A glutamate, set in a strand among hydrophobic side chains, is the most distinctive residue of this site on the Era-type G domain of the GTPase Era from Buchnera aphidicola subsp. Acyrthosiphon pisum. The binder is a nanobody of 119 residues. Every structure and binding outcome described here is computed, and none is measured.

Target sequence: YCGHVIIVGKANVGKSTLLNNIIGKKISIVSRKKNTTQSNITGIKTEDNYQSIYIDTPGVVFDKNNNQMKHHKNNFYQTTQIATLIIFIIDRIDWTIHDEIILNEIKKTKIPILIIINKIDKISNKIILLPFINFLKKKIDFIEILPISAKKISNLILLKNIIKSYLPE

Starting nanobody: QVQLQESGGGLVQAGGSLRLSCAASGYTLSNSNTAWYRQAPGKEREFVAAILLLGHIFYADSVKGRFTISRDNAKNTVYLQMNSLKPEDTAVYYCAADDLGSPDDPDYWGQGTQVTVSS

Predicted structure:
Amino acid sequence: YCGHVIIVGKANVGKSTLLNNIIGKKISIVSRKKNTTQSNITGIKTEDNYQSIYIDTPGVVFDKNNNQMKHHKNNFYQTTQIATLIIFIIDRIDWTIHDEIILNEIKKTKIPILIIINKIDKISNKIILLPFINFLKKKIDFIEILPISAKKISNLILLKNIIKSYLPE
Amino acid sequence: QVQLQESGGGLVQAGGSLRLSCAASGYTLSNSNTAWYRQAPGKEREFVAAILLLGHIFYADSVKGRFTISRDNAKNTVYLQMNSLKPEDTAVYYCAADDLGSPDDPDYWGQGTQVTVSS
Repeated sequence: YCGHVIIVGKANVGKSTLLNNIIGKKISIVSRKKNTTQSNITGIKTEDNYQSIYIDTPGVVFDKNNNQMKHHKNNFYQTTQIATLIIFIIDRIDWTIHDEIILNEIKKTKIPILIIINKIDKISNKIILLPFINFLKKKIDFIEILPISAKKISNLILLKNIIKSYLPE
Repeated sequence: QVQLQESGGGLVQAGGSLRLSCAASGYTLSNSNTAWYRQAPGKEREFVAAILLLGHIFYADSVKGRFTISRDNAKNTVYLQMNSLKPEDTAVYYCAADDLGSPDDPDYWGQGTQVTVSS
């Protein structure tokens, strides 16, 4: 089984930390140079007969410049030709215009979208988490939503198994 | 105070069936991601099946086609129907759920129920 997984999220959302947790000890290749603006393979996880190839598309990371978005948007389209899953990472309940821009681009792809609500252990009042999840459900038709924190080891295990289910032969 | 209670484990012959239940109190399972895990002696805990917040269902490859997870919201219970059981299915089975409405949100785990499949 082998497939490409696109990772998207605004700056400082915790993409690198999440990827390091997913990839773990069983990676054969690690991330590329950080100084380029080009989207590239961030990591590869191989486990038994499963290989997941993680691609960070920085097209929405440089949200203030329309020209930079055009460059990264073109790379995003090339990546969407091969990917079977998109992981959209959101910082707690902090939904911004940058998240809206990312959502609008990934909705066009028809690729299954998994939403990760990251850093939930840093939300001081988790009563607002369920209303935020309901807000997201109105925006996205094909998405599961998975909250992640350092205390939710079972959700990380679940995330890894969900990813495997989207890896084609 | 949140508690998960597993039940339905036991001894069964190979080829037989069991139905595990995970009943929750102090917490609503329809507002969570719920999963079954298992751990055999001397092995790591492994994923078995999950039913997610939006109702999507996932299975480990080793149980796909034999096990069925379901949720009964009226009884606040998640079930694992295990058919065509094999000796390698012998393990302690754990139910785990997240609580999306709690500010002090650790994962909730049951105490586990033993499943033993005789050859």

Numbering runs sequentially along each chain, with no antibody scheme, and the glutamate is target E144. Initially, the binder's CDR2 covers E144 and nearby helical residues, CDR3 reaches target L130, P147 and the stretch from K152 to N155, and the framework leans on target I157, L158 and N161. Each variant is built from, and compared with, the best design so far, called the template.

## Variant 1: S102→G

Here S102→G is examined, at a CDR3 serine that only grazes target K126. Predicted binding is enhanced, and the variant becomes the template.

The glycine merely brushes target K126 and I127, while binder D107 settles against target S154 and loses its salt bridge to K152. These contacts offer no clear explanation, though glycine may let the loop adopt a more comfortable backbone conformation.

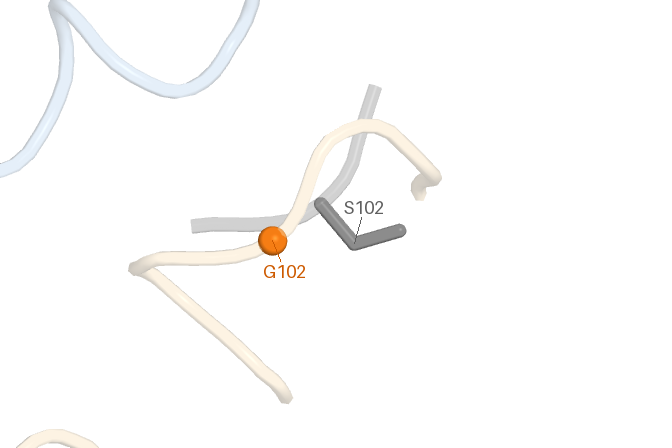
S102→G, with the old side chain gray and the new residue orange; target residues, blue in the close-ups, are too distant to appear here. Throughout, dashed lines are the polar contacts of just the one model drawn; only those that persist from model to model count as bonds in the text.

## Variant 2: L100→V and P106→Y

In CDR3, L100 rests on target L130 and P147, and P106 skims target K152. With L100→V and P106→Y, the binder is predicted to grip the target about the same, so the template stays.

Valine keeps both of leucine's partners, and the tyrosine hardly reaches target K151 and K152. Contacts gained and lost elsewhere may roughly cancel.

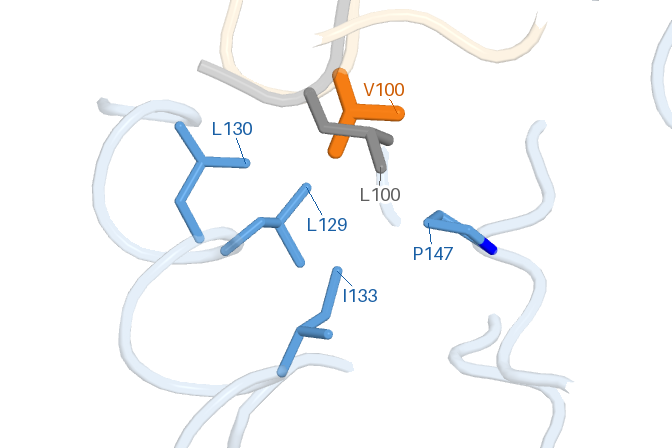
L100→V beside target L129, L130, I133 and P147.

## Variant 3: F58→H and D98→T

F58 in CDR2 lies against target I162 and S165, and D98 in CDR3 hydrogen-bonds to target N155. If F58→H and D98→T are introduced, binding is expected to weaken sharply, and neither is kept.

No reliable bound structure emerges. A more polar ring beside target I162 or the loss of the aspartate's carboxylate could be responsible, but the two effects cannot be separated.

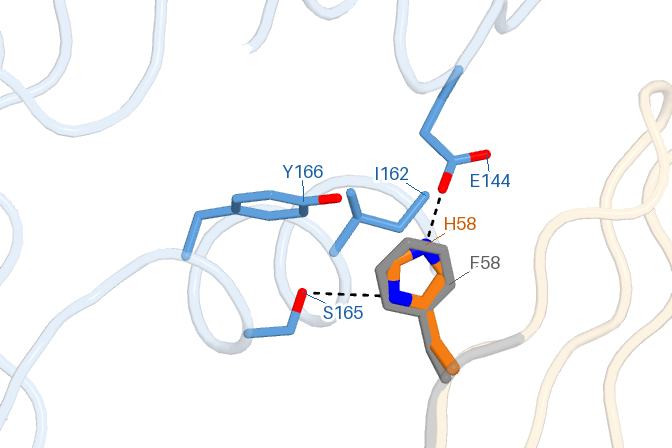
F58→H with target E144, I162, S165 and Y166.

## Variant 4: H56→S and G101→L

H56 in CDR2 contacts target I143 and E144, hydrogen-bonding to both, in the first case through the target's backbone. G101 in CDR3 scarcely meets target I127 and L130. Introduced together, H56→S and G101→L are a slight setback for predicted binding, and the template is unchanged.

Serine keeps the backbone bond to I143 but loses the bond to E144, while leucine now presses on I127 and L130. Losses around the smaller serine may outweigh the added packing, although neither substitution is tested alone.

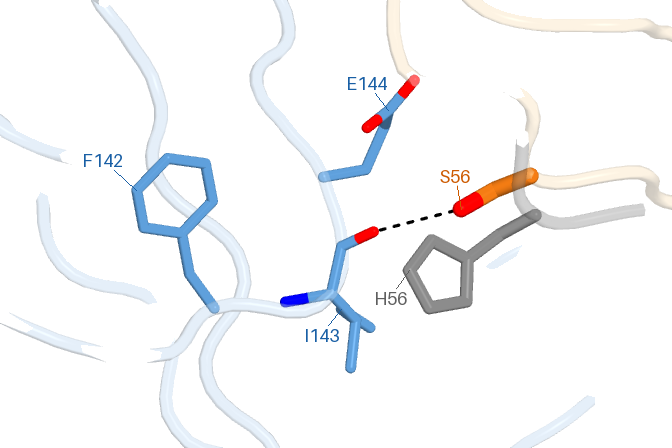
H56→S next to target F142, I143 and E144.

## Variant 5: L54→R

L54 in CDR2 sits against target K137, F142 and E144, and its backbone hydrogen-bonds to E144. Applied to the template, L54→R strongly disfavors predicted binding and is dropped.

The complex is too uncertain for new contacts to be read. Arginine plausibly suffers from bringing a positive charge near target K137, where leucine offers nonpolar surface.

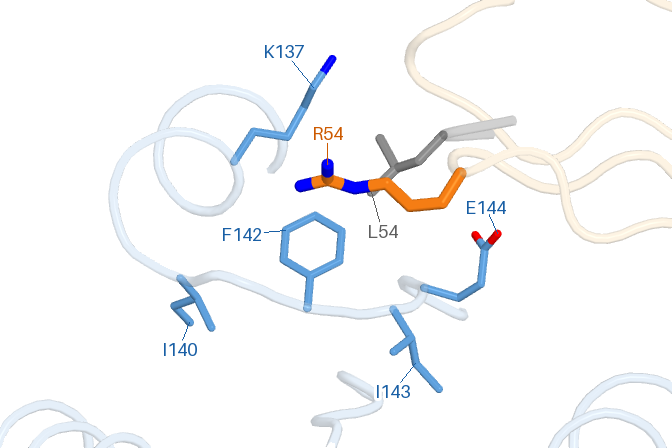
L54→R among target K137, I140, F142, I143 and E144.

## Variant 6: H56→I

Here H56→I is examined, replacing the histidine that hydrogen-bonds to target I143 and E144. Predicted binding is greatly diminished, so histidine stays.

The binder cannot be placed with confidence. Isoleucine's side chain makes no hydrogen bonds, whereas serine retains the bond to I143 in variant 4, which suggests that this edge of the target strand needs a polar partner.

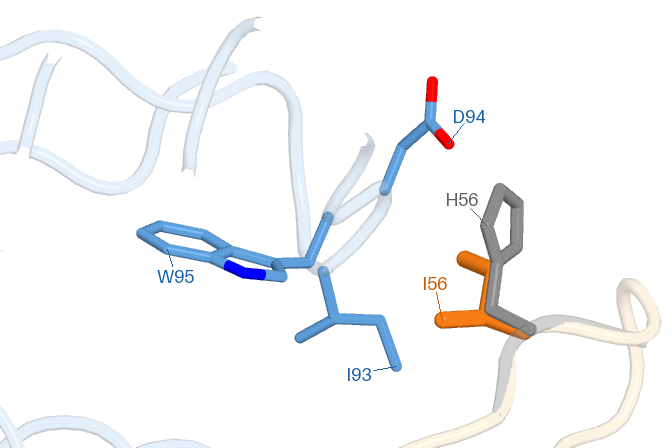
H56→I, with the old binder laid onto the new pose and target I93, D94 and W95 drawn.

## Variant 7: L54→Y and F58→L

Binder L54 contacts target K137, F142 and E144, and binder F58 contacts target I162 and S165. With L54→Y and F58→L, the modelled grip is about the same, and the template stands.

Tyrosine preserves the contacts of L54, including the backbone hydrogen bond, and adds target I133 and I145. Leucine at 58 keeps target I162 and trades S165 for N161. Both positions seem to accept other largely hydrophobic side chains, though a gain at one could mask a loss at the other.

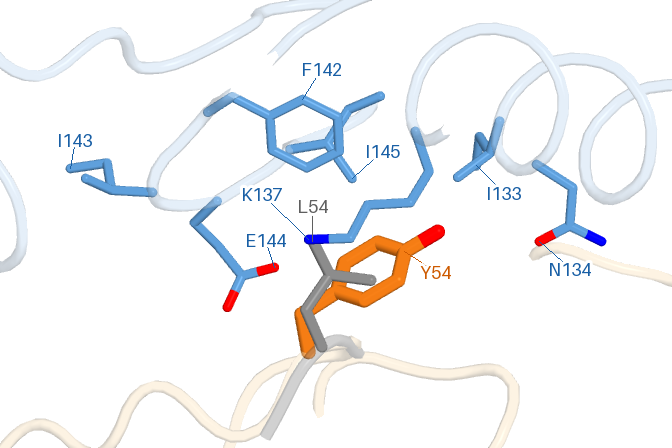
L54→Y with target residues including I133, K137, F142, E144 and I145.

## Variant 8: D99→W

D99 in CDR3 has no consistent contact with the target. If D99→W is introduced, binding is predicted to weaken severely, and the aspartate is retained.

There is no trustworthy pose, and lost contacts cannot explain the result. The aspartate may help shape CDR3, or tryptophan may simply be too large to fit.

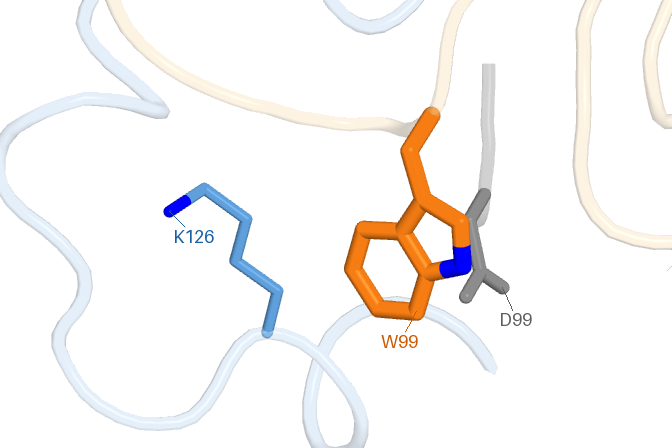
D99→W near target K126.

## Variant 9: L54→N and D107→E

Binder L54 lies on target K137, F142 and E144. D107 in CDR3 touches target K152 and hydrogen-bonds to both the backbone and side chain of S154. Introduced into this binder, L54→N and D107→E are a large setback for computed binding, and both are discarded.

The bound arrangement is unresolved. Asparagine gives up hydrophobic surface, and the longer glutamate may overshoot the hydrogen-bonding groups of target S154. Either or both could account for the loss.

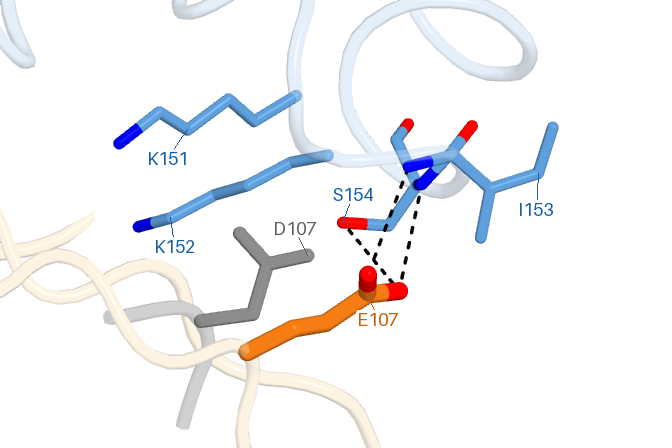
D107→E beside target K151, K152, I153 and S154.

## Variant 10: D98→Y

Binder D98 supplies a hydrogen bond to target N155. Applied to the template, D98→Y heavily disfavors predicted binding and is not kept.

No dependable complex is obtained. A bulky ring probably cannot replace a small carboxylate beside target N155 and K152. Variant 3, which also removes this aspartate, is consistent with a need for the acidic group.

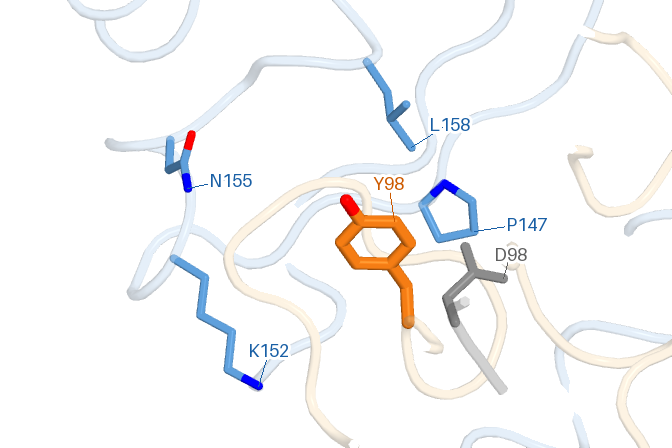
D98→Y among target P147, K152, N155 and L158.

## Variant 11: H56→S and L100→V

Here H56→S and L100→V are examined together. The histidine bonds to target I143 and E144, and the leucine rests on target L130 and P147. Predicted binding is greatly diminished, leaving the template in place.

No convincing pose is available to explain this. Each substitution appears earlier in a pair with little or no penalty, so trimming CDR2 and CDR3 at once may remove more support than the interface can spare. Tolerance in one combination need not carry over to another.

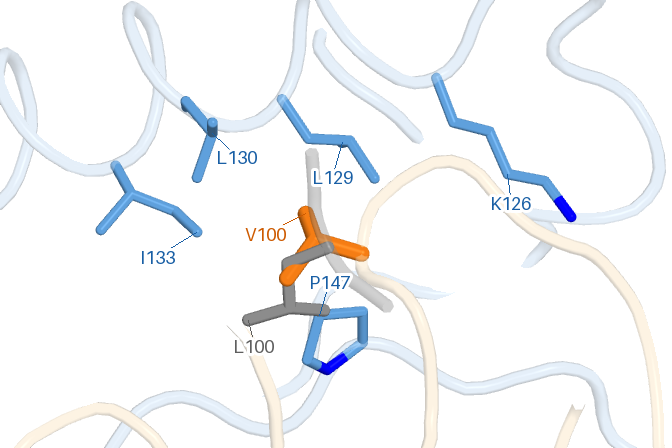
L100→V with target K126, L129, L130, I133 and P147.

## Variant 12: P103→D

P103 in CDR3 makes only glancing contact with target K126. With P103→D, the binder is predicted to grip the target far worse, so proline remains.

The binder's placement becomes uncertain, and so light a contact does not explain the loss. Proline may hold the loop in shape, and another negative charge beside binder D104 and D105 could add repulsion within it.

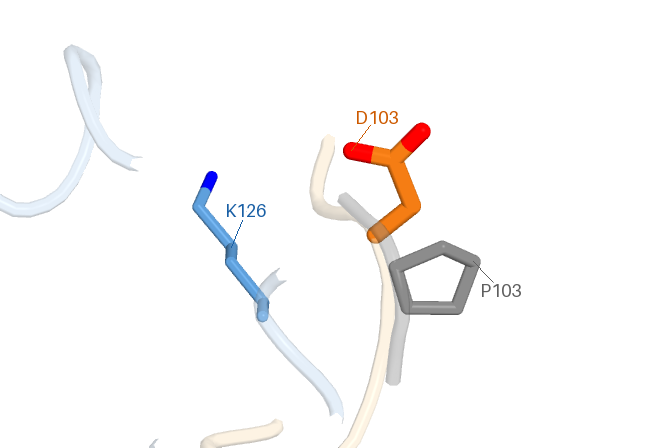
P103→D near target K126.

## Variant 13: N33→I

N33 in CDR1 lightly touches the target strand from E144 to P147, along with target N155 and L158. If N33→I is introduced, binding is expected to weaken greatly, and the substitution is set aside.

The new contacts cannot be assigned reliably. With so many neighbors, the position may lack room for a side chain branched near the backbone, or it may need asparagine's polar amide.

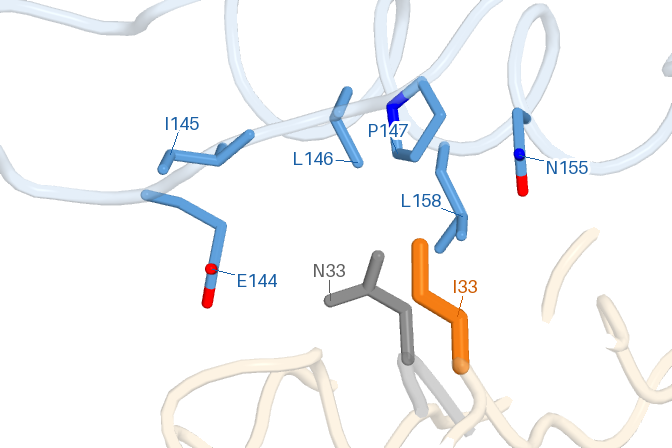
N33→I facing target E144, I145, L146, P147, N155 and L158.

## Variant 14: D105→W

In the template, D105 of CDR3 lies against target I120 and K126. Introduced here, D105→W is a neutral change for predicted binding and is not carried forward.

Tryptophan additionally reaches target I123, L129 and K152, and it hydrogen-bonds to the backbone of I120 and, through its own backbone, to K152. Binder D98 and D107 gain salt bridges to K152, but L100 loses its packing against target L130, and D107 against target S154. These rearrangements may offset the gains: more contact need not mean stronger predicted binding.

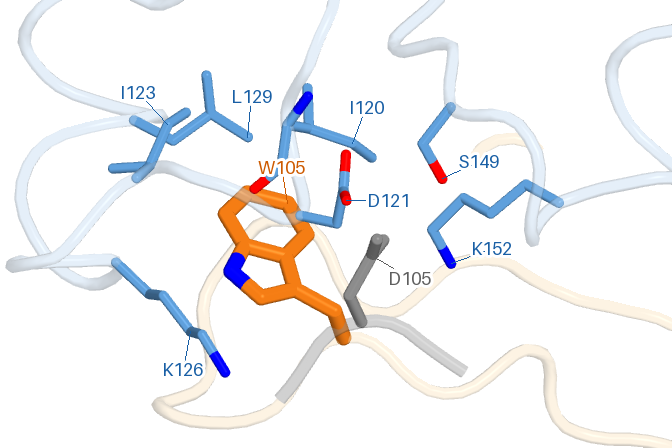
D105→W with target residues including I120, I123, K126, L129 and K152.

## Variant 15: F58→Y and G101→L

Binder F58 rests on target I162 and S165, while binder G101 only skims target I127 and L130. Applied to the template, F58→Y and G101→L together favor predicted binding, and this variant becomes the template.

Tyrosine keeps the ring's contacts and adds packing and hydrogen bonds with target E144 and Y166. L101 covers target L130, which binder L100 now leaves, and binder D98 gains a salt bridge to target K152. The new hydroxyl and the added hydrophobic surface are both plausible contributors, but neither is isolated.

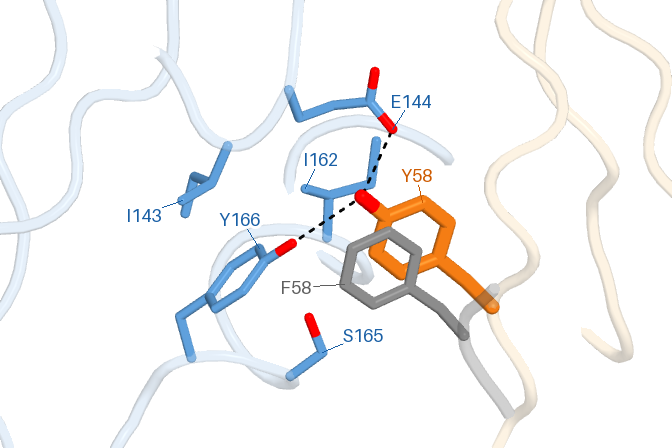
F58→Y among target I143, E144, I162, S165 and Y166.

## Variant 16: L100→I

Here L100→I is examined, at a leucine whose packing partner is now target P147. Predicted binding is enhanced, and isoleucine joins the template.

I100 still meets P147, so its own contacts do not explain the gain. Elsewhere, binder L52 reaches target I162, the backbone of binder G102 hydrogen-bonds to target K126, and binder L53 leaves target L130. Isoleucine may reposition the loop while preserving the bulk that valine lacks.

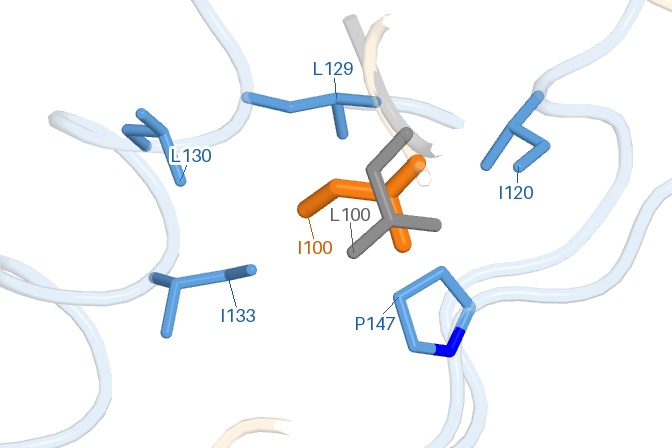
L100→I beside target I120, L129, L130, I133 and P147.

## Variant 17: L52→K

L52 in CDR2 nestles against target E144, L158 and I162. With L52→K, the binder's predicted grip is far worse, and leucine is kept.

No credible bound structure results. Although lysine could in principle pair with target E144, burying its charge beside L158 and I162 probably costs more than that pairing returns.

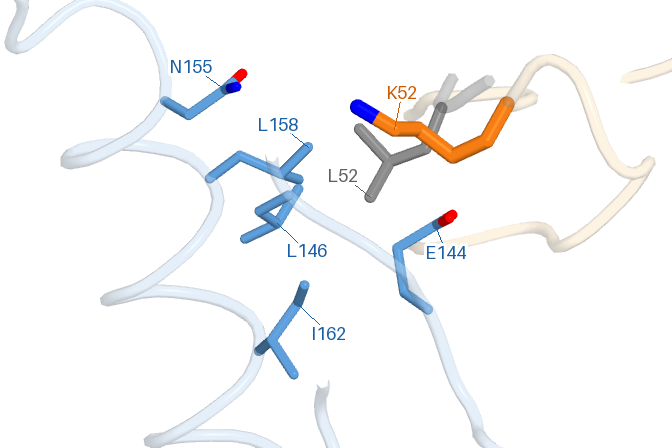
L52→K among target E144, L146, N155, L158 and I162.

## What this target wants

The best design overall is variant 16, carrying F58→Y, L100→I, G101→L and S102→G. Its predicted binding is far better than that of the starting nanobody, and its interface is modelled with moderate confidence.

Final nanobody: QVQLQESGGGLVQAGGSLRLSCAASGYTLSNSNTAWYRQAPGKEREFVAAILLLGHIYYADSVKGRFTISRDNAKNTVYLQMNSLKPEDTAVYYCAADDILGPDDPDYWGQGTQVTVSS

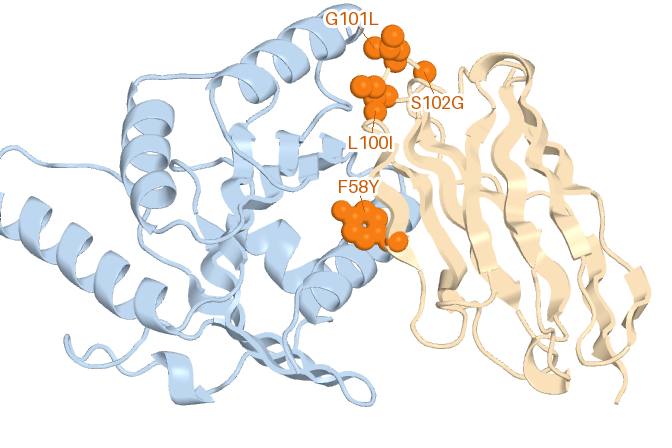
The whole final complex, with the target pale blue, the binder pale orange and the side chains that differ from the start as orange spheres.

Around target E144, the predictions favor hydrogen bonds framed by hydrophobic packing. Binder H56 and Y58 both bond to the glutamate, and also engage the target's I143 backbone and Y166, respectively. Binder L52 covers target L158 and I162, while position 54 suits leucine, or perhaps tyrosine, against target F142 and I145. In the framework, which no variant alters, Y37 and F47 rest on target I157 and N161, and D61 hydrogen-bonds to target Y50.

In CDR3, the predictions favor keeping short acidic side chains at 98 and 107, facing target K152 to N155. They also favor isoleucine at 100 against target P147 and glycine at 102. Leucine at 101, adopted together with Y58, covers target I127 and L130.

The predictions argue against positive charge at binder positions 52 and 54, a nonpolar side chain at 56, bulky aromatics at 98 and 99, and shortening 56 and 100 together. They also favor preserving binder N33, D99 and P103, which touch the target lightly or not at all yet may hold the loops in shape.